# Side-chain replacements in a minibinder against a DUF1456 domain-containing protein

The binder covers a surface of helices and loops on its target, a DUF1456 domain-containing protein. Arginines and lysines are plentiful there, interspersed with glutamates and hydrophobic side chains.

Target sequence: MTMINNDILRRLRFVFDFSNAKMIKIFAKVGREVSTEEMINLLRKEEEEGYKACNDTTLCQFLDGLIIEKRGLREGAEIPKPVSKLNNNLIFKKLRVALEMREEDIVATLALAEVQMSKSELSALFRNPDHKNFKACGDQILRNFIRGLSLKYRGV

Starting binder, 92 residues: MKKLGYSKKDAEYVFDQFNKFKKESKKKGIKYKNNLDILKDYKKKLPKKYHKLLDHFVKYIKETGEEDNLYLGMYEFLMFFGDEDLKEILKQ

Predicted complex (target, then binder):
């Protein structure tokens, strides 16, 4: 099953128990203005009337806003520019940074979702794409990581 | 990094000063072809005692593909400072 960016937003809303207002404030951390109507539509399922597709730029802005919300913006730092193309590796990296998760934390989180992954397998997800040991992060791994986060933070 | 006598506060200082350097360069209208060139010029202004720390950061962003993503790379480097994860990525 393909995981689209709207699914990731909905799952993250659940993981952290965010209100629509909180998600709008997270977007504001990177200067992205999102109305209440737009936020509702971004959270709709694809088949629902009013559905608004969440493109890679929009998801990147949310994830960068989440990093700033959770970690702050260092003095003098510029707000990061969003990328136009996301892959699951970069989404995973941004979530790791936002939550300050070391490799053992990630391994434990995946284990909650009944996925076993060694530190060497995990480190391959974070290498330069040109590195001989690089591994593309599949949708199943990212989905299970977010499910593990849900279990960690919500118990379900 | 601890073996070189650096603390996490040393890394925070180096990155906060880099952000100031980048901001001032932008005010002066200085344009760089890529982020590695910014870091090379920054190194010239950085006290020599911090040069090895900056060299390790540069190696980190190259190994992880974060050359165009210095913001993310800085957070990652600080997060892993003194950590086994950082040692593995920087393994020579």

All structures and effects on binding described here come from computational prediction, not from laboratory measurement. Each candidate is made from, and compared with, the best design so far, called the baseline.

1. Y75S/M79W alters binder helix 4. Tyr75 rests against target Ile67, Arg71 and Val97 and hydrogen-bonds to the Gly72 backbone, while binder Met79 contacts target Val97, Glu100 and Arg102. Predicted affinity is much lower, and both replacements are dropped. The binder cannot be placed reliably, so contacts offer no explanation, and neither replacement can be blamed alone.

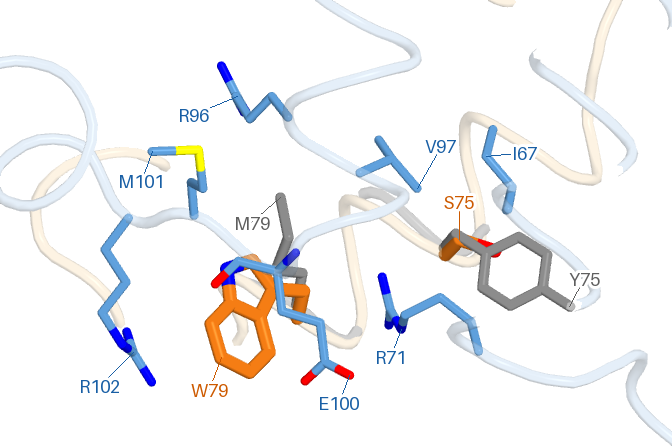
Y75S/M79W, with old side chains in gray, new ones in orange, and target residues including Ile67, Arg71, Val97 and Arg102 in blue. Each close-up shows one of several predicted models, with close polar atoms joined by dashes; only those that persist from model to model count as bonds in the text.

2. Y75E puts an acid in place of the same tyrosine, beside target Ile67, Arg71 and Val97. The modelled interaction gets stronger, making this the baseline. Glu75 forms a salt bridge and a backbone hydrogen bond with target Arg71, while binder Tyr71 gains contact with target Ile68 and takes over the bond to Gly72. Pairing with the arginine's positive charge probably helps, as may the added Tyr71 contacts.

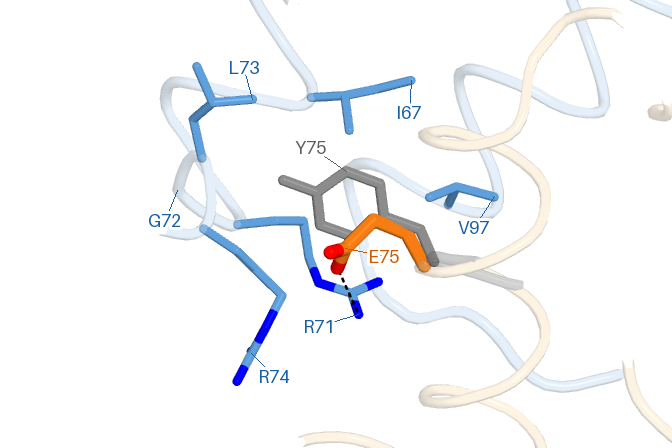
Y75E among target Ile67, Arg71, Gly72 and Val97.

3. D83S/D85E replaces two aspartates. Loop residue Asp83 forms a salt bridge with target Arg102, and Asp85, in helix 5, bonds to the backbone of target Glu103 despite their like charges. Predicted affinity is higher, and both are carried forward. Ser83 only grazes Arg102, but Glu85 keeps the Glu103 bond and adds a salt bridge to target Arg96. Glutamate's longer reach may be the reason, though the two effects are not separated.

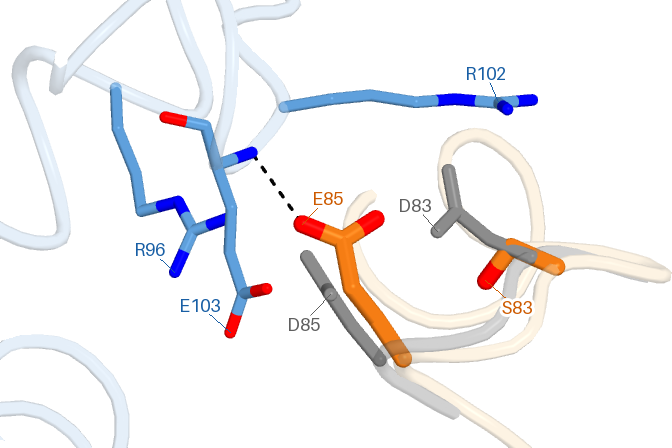
D83S/D85E beside target Arg96, Arg102 and Glu103.

4. E66D shortens a loop glutamate that lies against target Lys93 and pairs with its charge. Computed binding holds level, so Glu66 stays. Aspartate preserves the salt bridge, which suggests that either length serves.

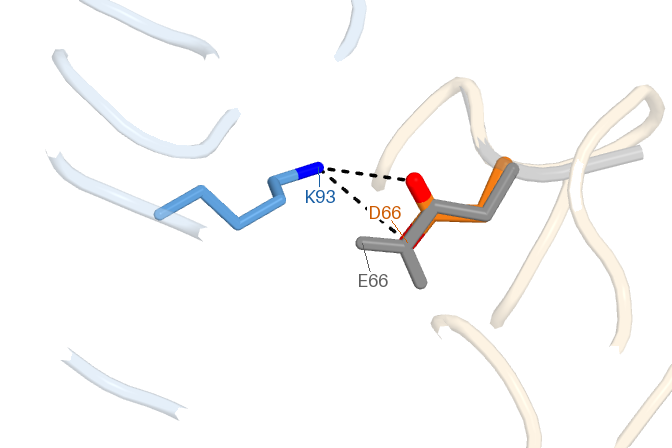
E66D next to target Lys93.

5. F81L replaces a loop phenylalanine that has no consistent target contact. The replacement is predicted to be harmless but is not adopted. Leu81 hydrogen-bonds to target Arg102 through its backbone, apparently adding little.

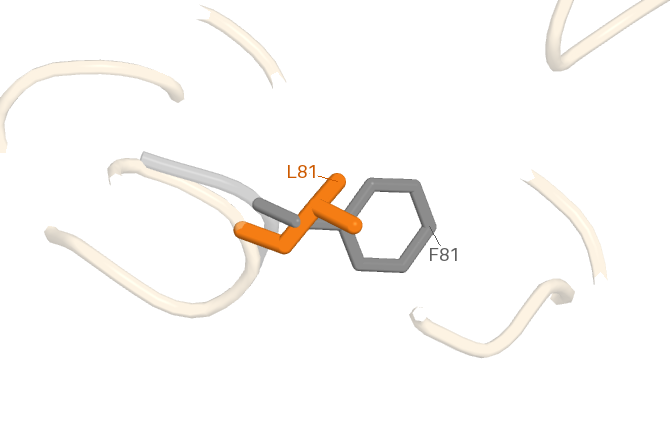
F81L, with no target residue near enough to draw.

6. E88N removes a charge from helix 5, where Glu88 only brushes target Arg127. Predicted affinity is essentially unchanged, and the baseline stands. Asn88 is just as peripheral, which probably explains the indifference.

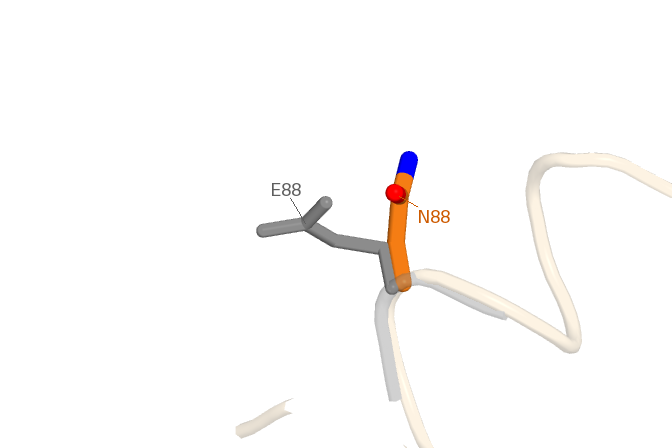
E88N, with no target residue in drawing range.

7. E85R reverses the charge of the glutamate that pairs with target Arg96 and lies against Arg102 and Glu103. The modelled interaction is about as strong as before, and Glu85 remains. Arg85 forms a salt bridge with target Glu103, bonds to Ser123 and touches Phe126, but sits near the positive Arg96. With both charges nearby, each residue seems to combine an attraction with a repulsion.

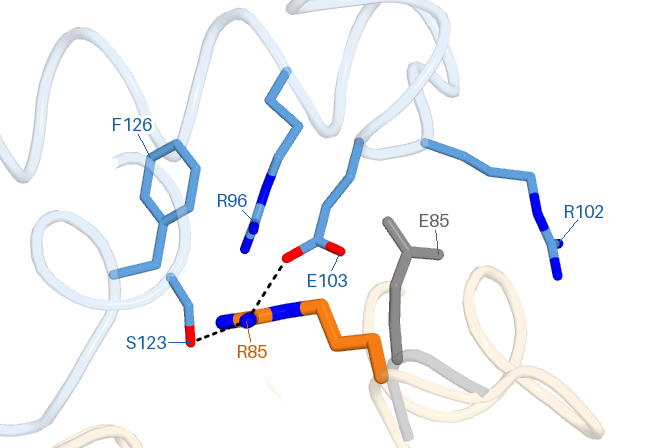
E85R among target Arg96, Glu103, Ser123 and Phe126.

8. F80L trims a helix 4 phenylalanine that leans on target Arg96 and Arg102. Computed binding goes up, and Leu80 joins the baseline. Leucine keeps only the Arg102 contact, but its binder neighbors gain: Leu72 meets target Lys94, Glu76 pairs with target Lys93, and the Phe81 backbone bonds to target Arg102. A smaller side chain may let the helix settle more closely.

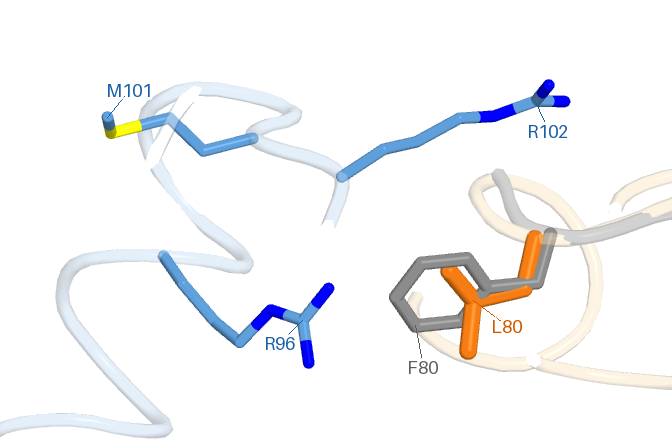
F80L beside target Arg96, Met101 and Arg102.

9. Y71L replaces the helix 4 tyrosine that nestles among target Ile67, Ile68, Leu73 and Pro80 and bonds to the Gly72 backbone. The replacement is computed to be neutral and is not kept. Leu71 retains the Ile68 and Pro80 contacts, binder Asn69 also reaches Pro80, and binder Glu76 loses its bridge to target Lys93. A medium-sized hydrophobic group appears sufficient for this nonpolar patch.

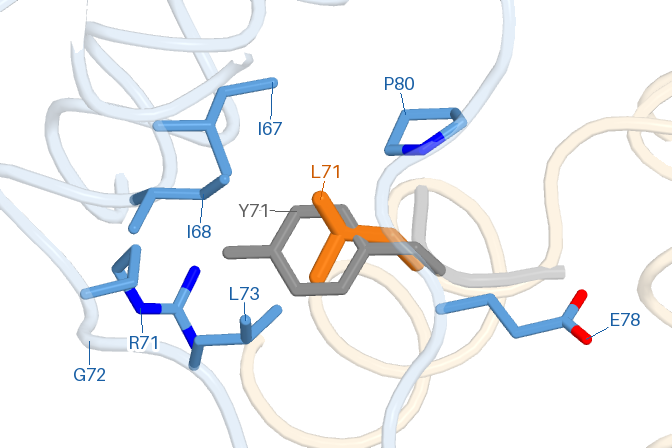
Y71L among target Ile67, Ile68, Gly72, Leu73 and Pro80.

10. Y71A/E85I takes that tyrosine ring from its hydrophobic patch and replaces the glutamate paired with target Arg96. The modelled interaction gets far weaker, so the baseline holds. Ile85 finds target Leu122, Ser123 and Phe126, but Ala71 makes no lasting contact, and binder helix 1 loses contacts with target Arg74, Ala77 and Glu78. Alanine may be too small to do what tyrosine and leucine do, although Ile85 could also contribute.

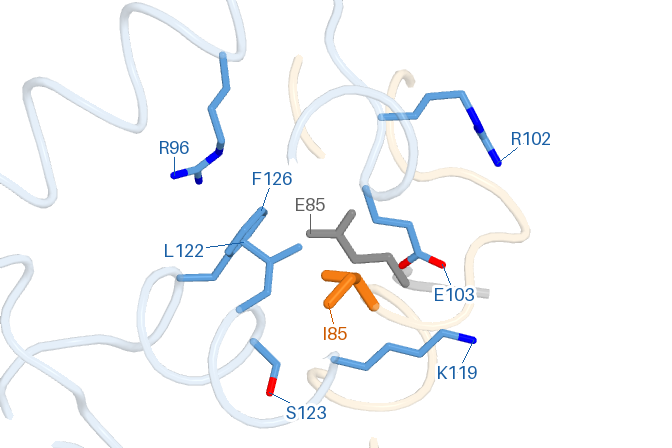
E85I with target Arg96, Glu103, Leu122, Ser123 and Phe126.

11. K26Q neutralizes a helix 1 lysine that forms a salt bridge with target Glu78. Computed binding hardly moves, and Lys26 is retained. Gln26 hydrogen-bonds to the same glutamate, which plausibly compensates.

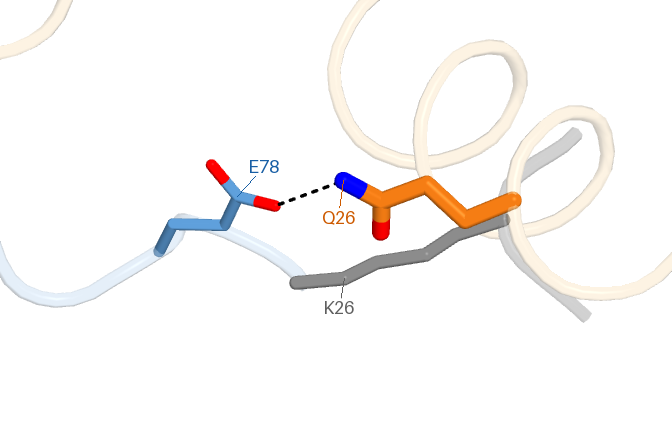
K26Q next to target Glu78.

12. K62H changes a helix 3 residue whose backbone bonds to target Asn128. Predicted affinity stays similar, leaving the baseline in place. His62 makes the same bond, as is reasonable for a contact that does not use the side chain.

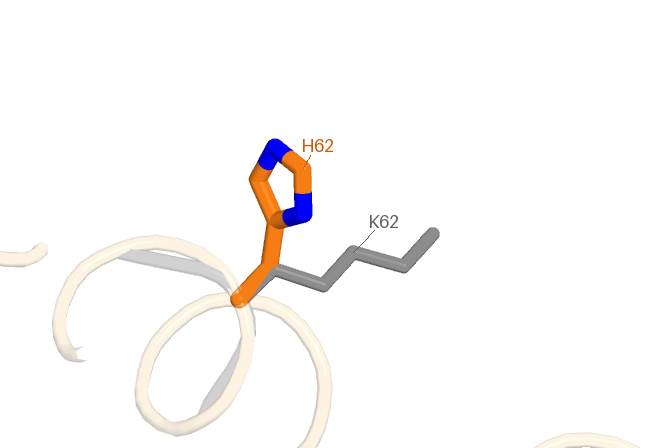
K62H, with no target residue close enough to show.

13. E63S shortens the next residue, whose glutamate pairs with target Arg127, bonds to His131 and meets Asn128 backbone to backbone. This is predicted to be harmless, and Glu63 stays. Ser63 keeps only the backbone bond, while binder Gln92 picks up Arg127. The lost contacts may be worth little, or the new hydrogen bond may offset them.

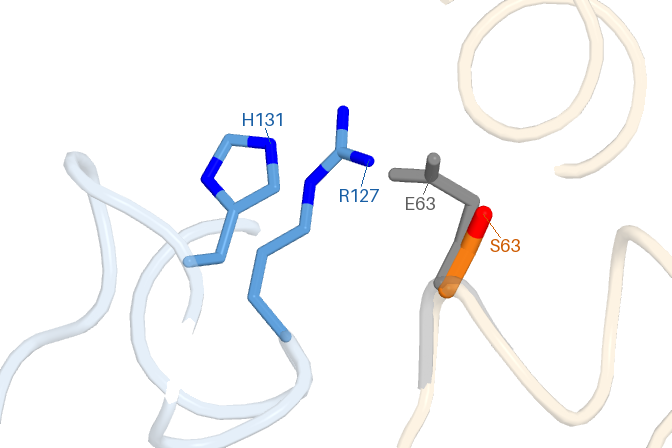
E63S beside target Arg127 and His131.

14. E76A removes a helix 4 glutamate that bridges target Lys93 and Arg96 and lies against Val97. The modelled interaction is little changed, and the replacement is set aside. Ala76 merely skims Val97, while binder Glu75 gains packing against target Arg71. The contacts do not readily explain why losing these salt bridges costs so little.

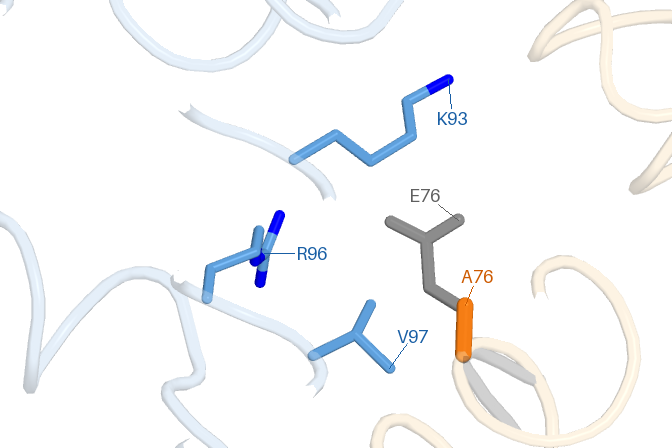
E76A with target Lys93, Arg96 and Val97.

15. L80W enlarges the leucine that rests on target Arg102. The replacement is computed to be unfavorable, so Leu80 remains. Trp80 touches both Arg96 and Arg102 of the target, as phenylalanine does, but binder Glu66 and Leu72 lose packing against target Lys93, and Leu72 also leaves target Lys94. Both aromatic rings thus seem to buy local contact at their neighbors' expense.

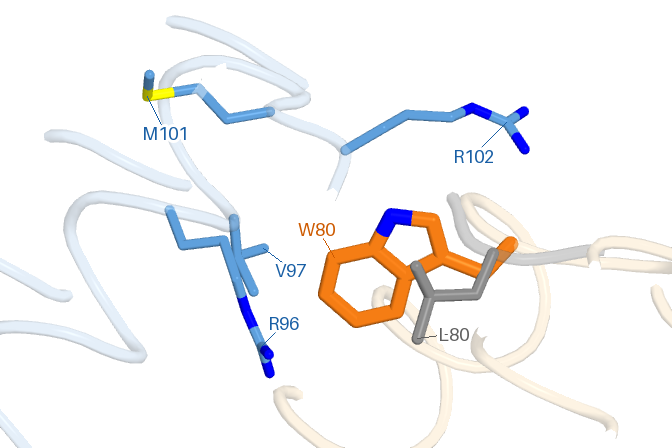
L80W beside target Arg96, Val97, Met101 and Arg102.

16. F81L returns on the current baseline, where the Phe81 backbone already bonds to target Arg102. Computed binding is about the same, and Phe81 stays. Leu81 keeps the bond, though binder Met79 loses touch with target Met101. This position appears to contribute mainly its backbone.

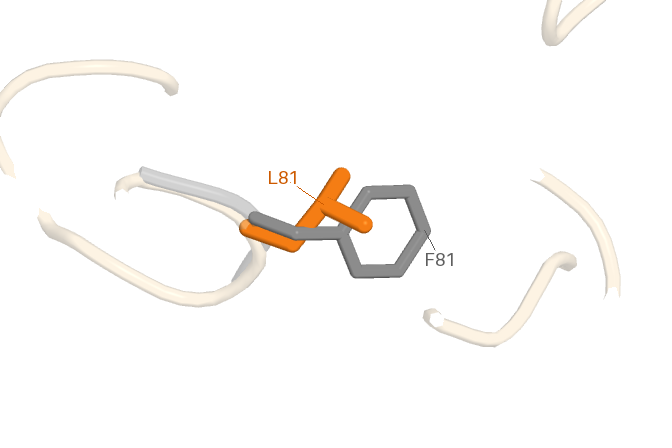
F81L, with no target residue sufficiently near to appear.

17. D16W/N69M replaces helix 1 Asp16, which forms a salt bridge with target Arg74, and loop Asn69, which lightly contacts target Pro80 and Lys94. Computed binding goes down sharply, and neither is kept. No dependable arrangement of the complex emerges. Lost charge pairing or added bulk could be responsible, but the cause is unresolved.

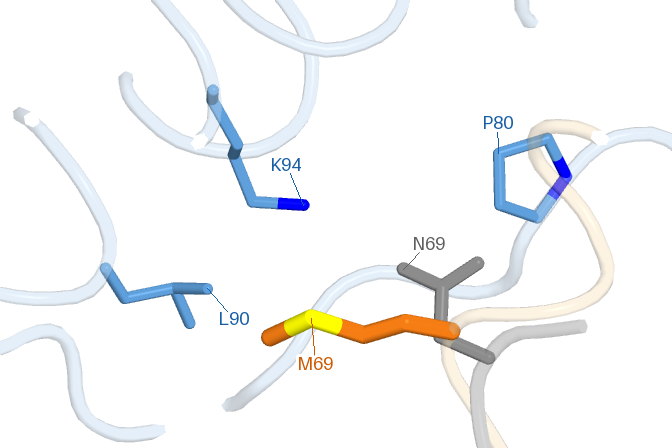
N69M laid onto the earlier design's pose, near target Pro80, Leu90 and Lys94.

18. N19Y/M79I changes helix 1 Asn19, which lies on target Gly76 and Ala77, and helix 4 Met79, which contacts target Arg96, Glu100, Met101 and Arg102. Predicted affinity is comparable, and the baseline is retained. Tyr19 extends to target Arg74, while Ile79 rests on target Arg71, Val97 and Glu100 and keeps the backbone bond to Arg102. Losses elsewhere, including binder Lys22's packing against target Glu78, may balance the new contacts.

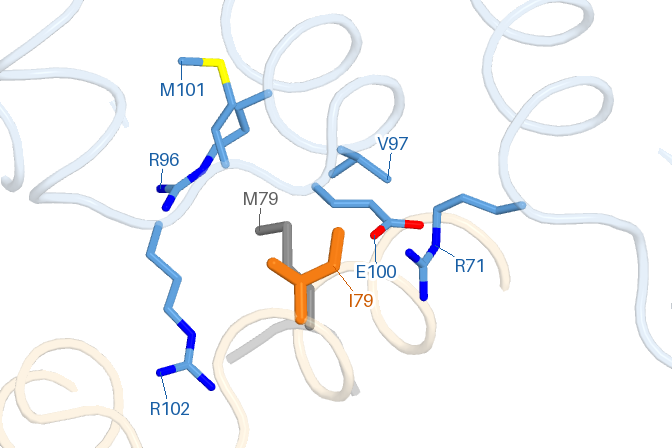
M79I among target Arg71, Val97, Glu100 and Arg102.

The best design overall is candidate 8, which carries Y75E/F80L/D83S/D85E and has much higher predicted affinity than the start.

Final binder: MKKLGYSKKDAEYVFDQFNKFKKESKKKGIKYKNNLDILKDYKKKLPKKYHKLLDHFVKYIKETGEEDNLYLGMEEFLMLFGSEELKEILKQ

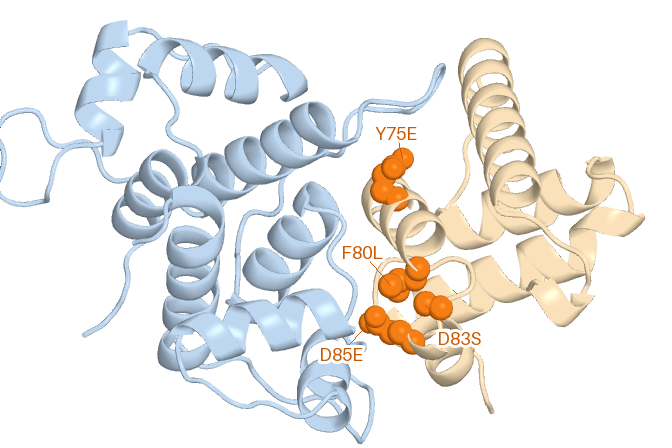
The whole final complex, with the target pale blue, the binder pale orange, and side chains that differ from the start as orange spheres.

Against this target, the predictions favor an interface centered on binder helix 4. They prefer glutamate to tyrosine at position 75, facing target Arg71, and leucine to phenylalanine or tryptophan at position 80, facing target Arg102. Position 71 accepts tyrosine or leucine against target Ile68 and Pro80, while binder Leu72 and Met79 supply further packing. Binder Ser83 and Glu85 are favored as a pair, although arginine serves about equally at 85.

Around this center, binder Asp16 pairs with target Arg74, and binder positions 26, 62, 63, 66, 76, 81 and 88 each tolerate the single replacement tried. The predictions argue against large rings at position 80 and against Y75S/M79W, Y71A/E85I and D16W/N69M, whose individual members remain untested alone.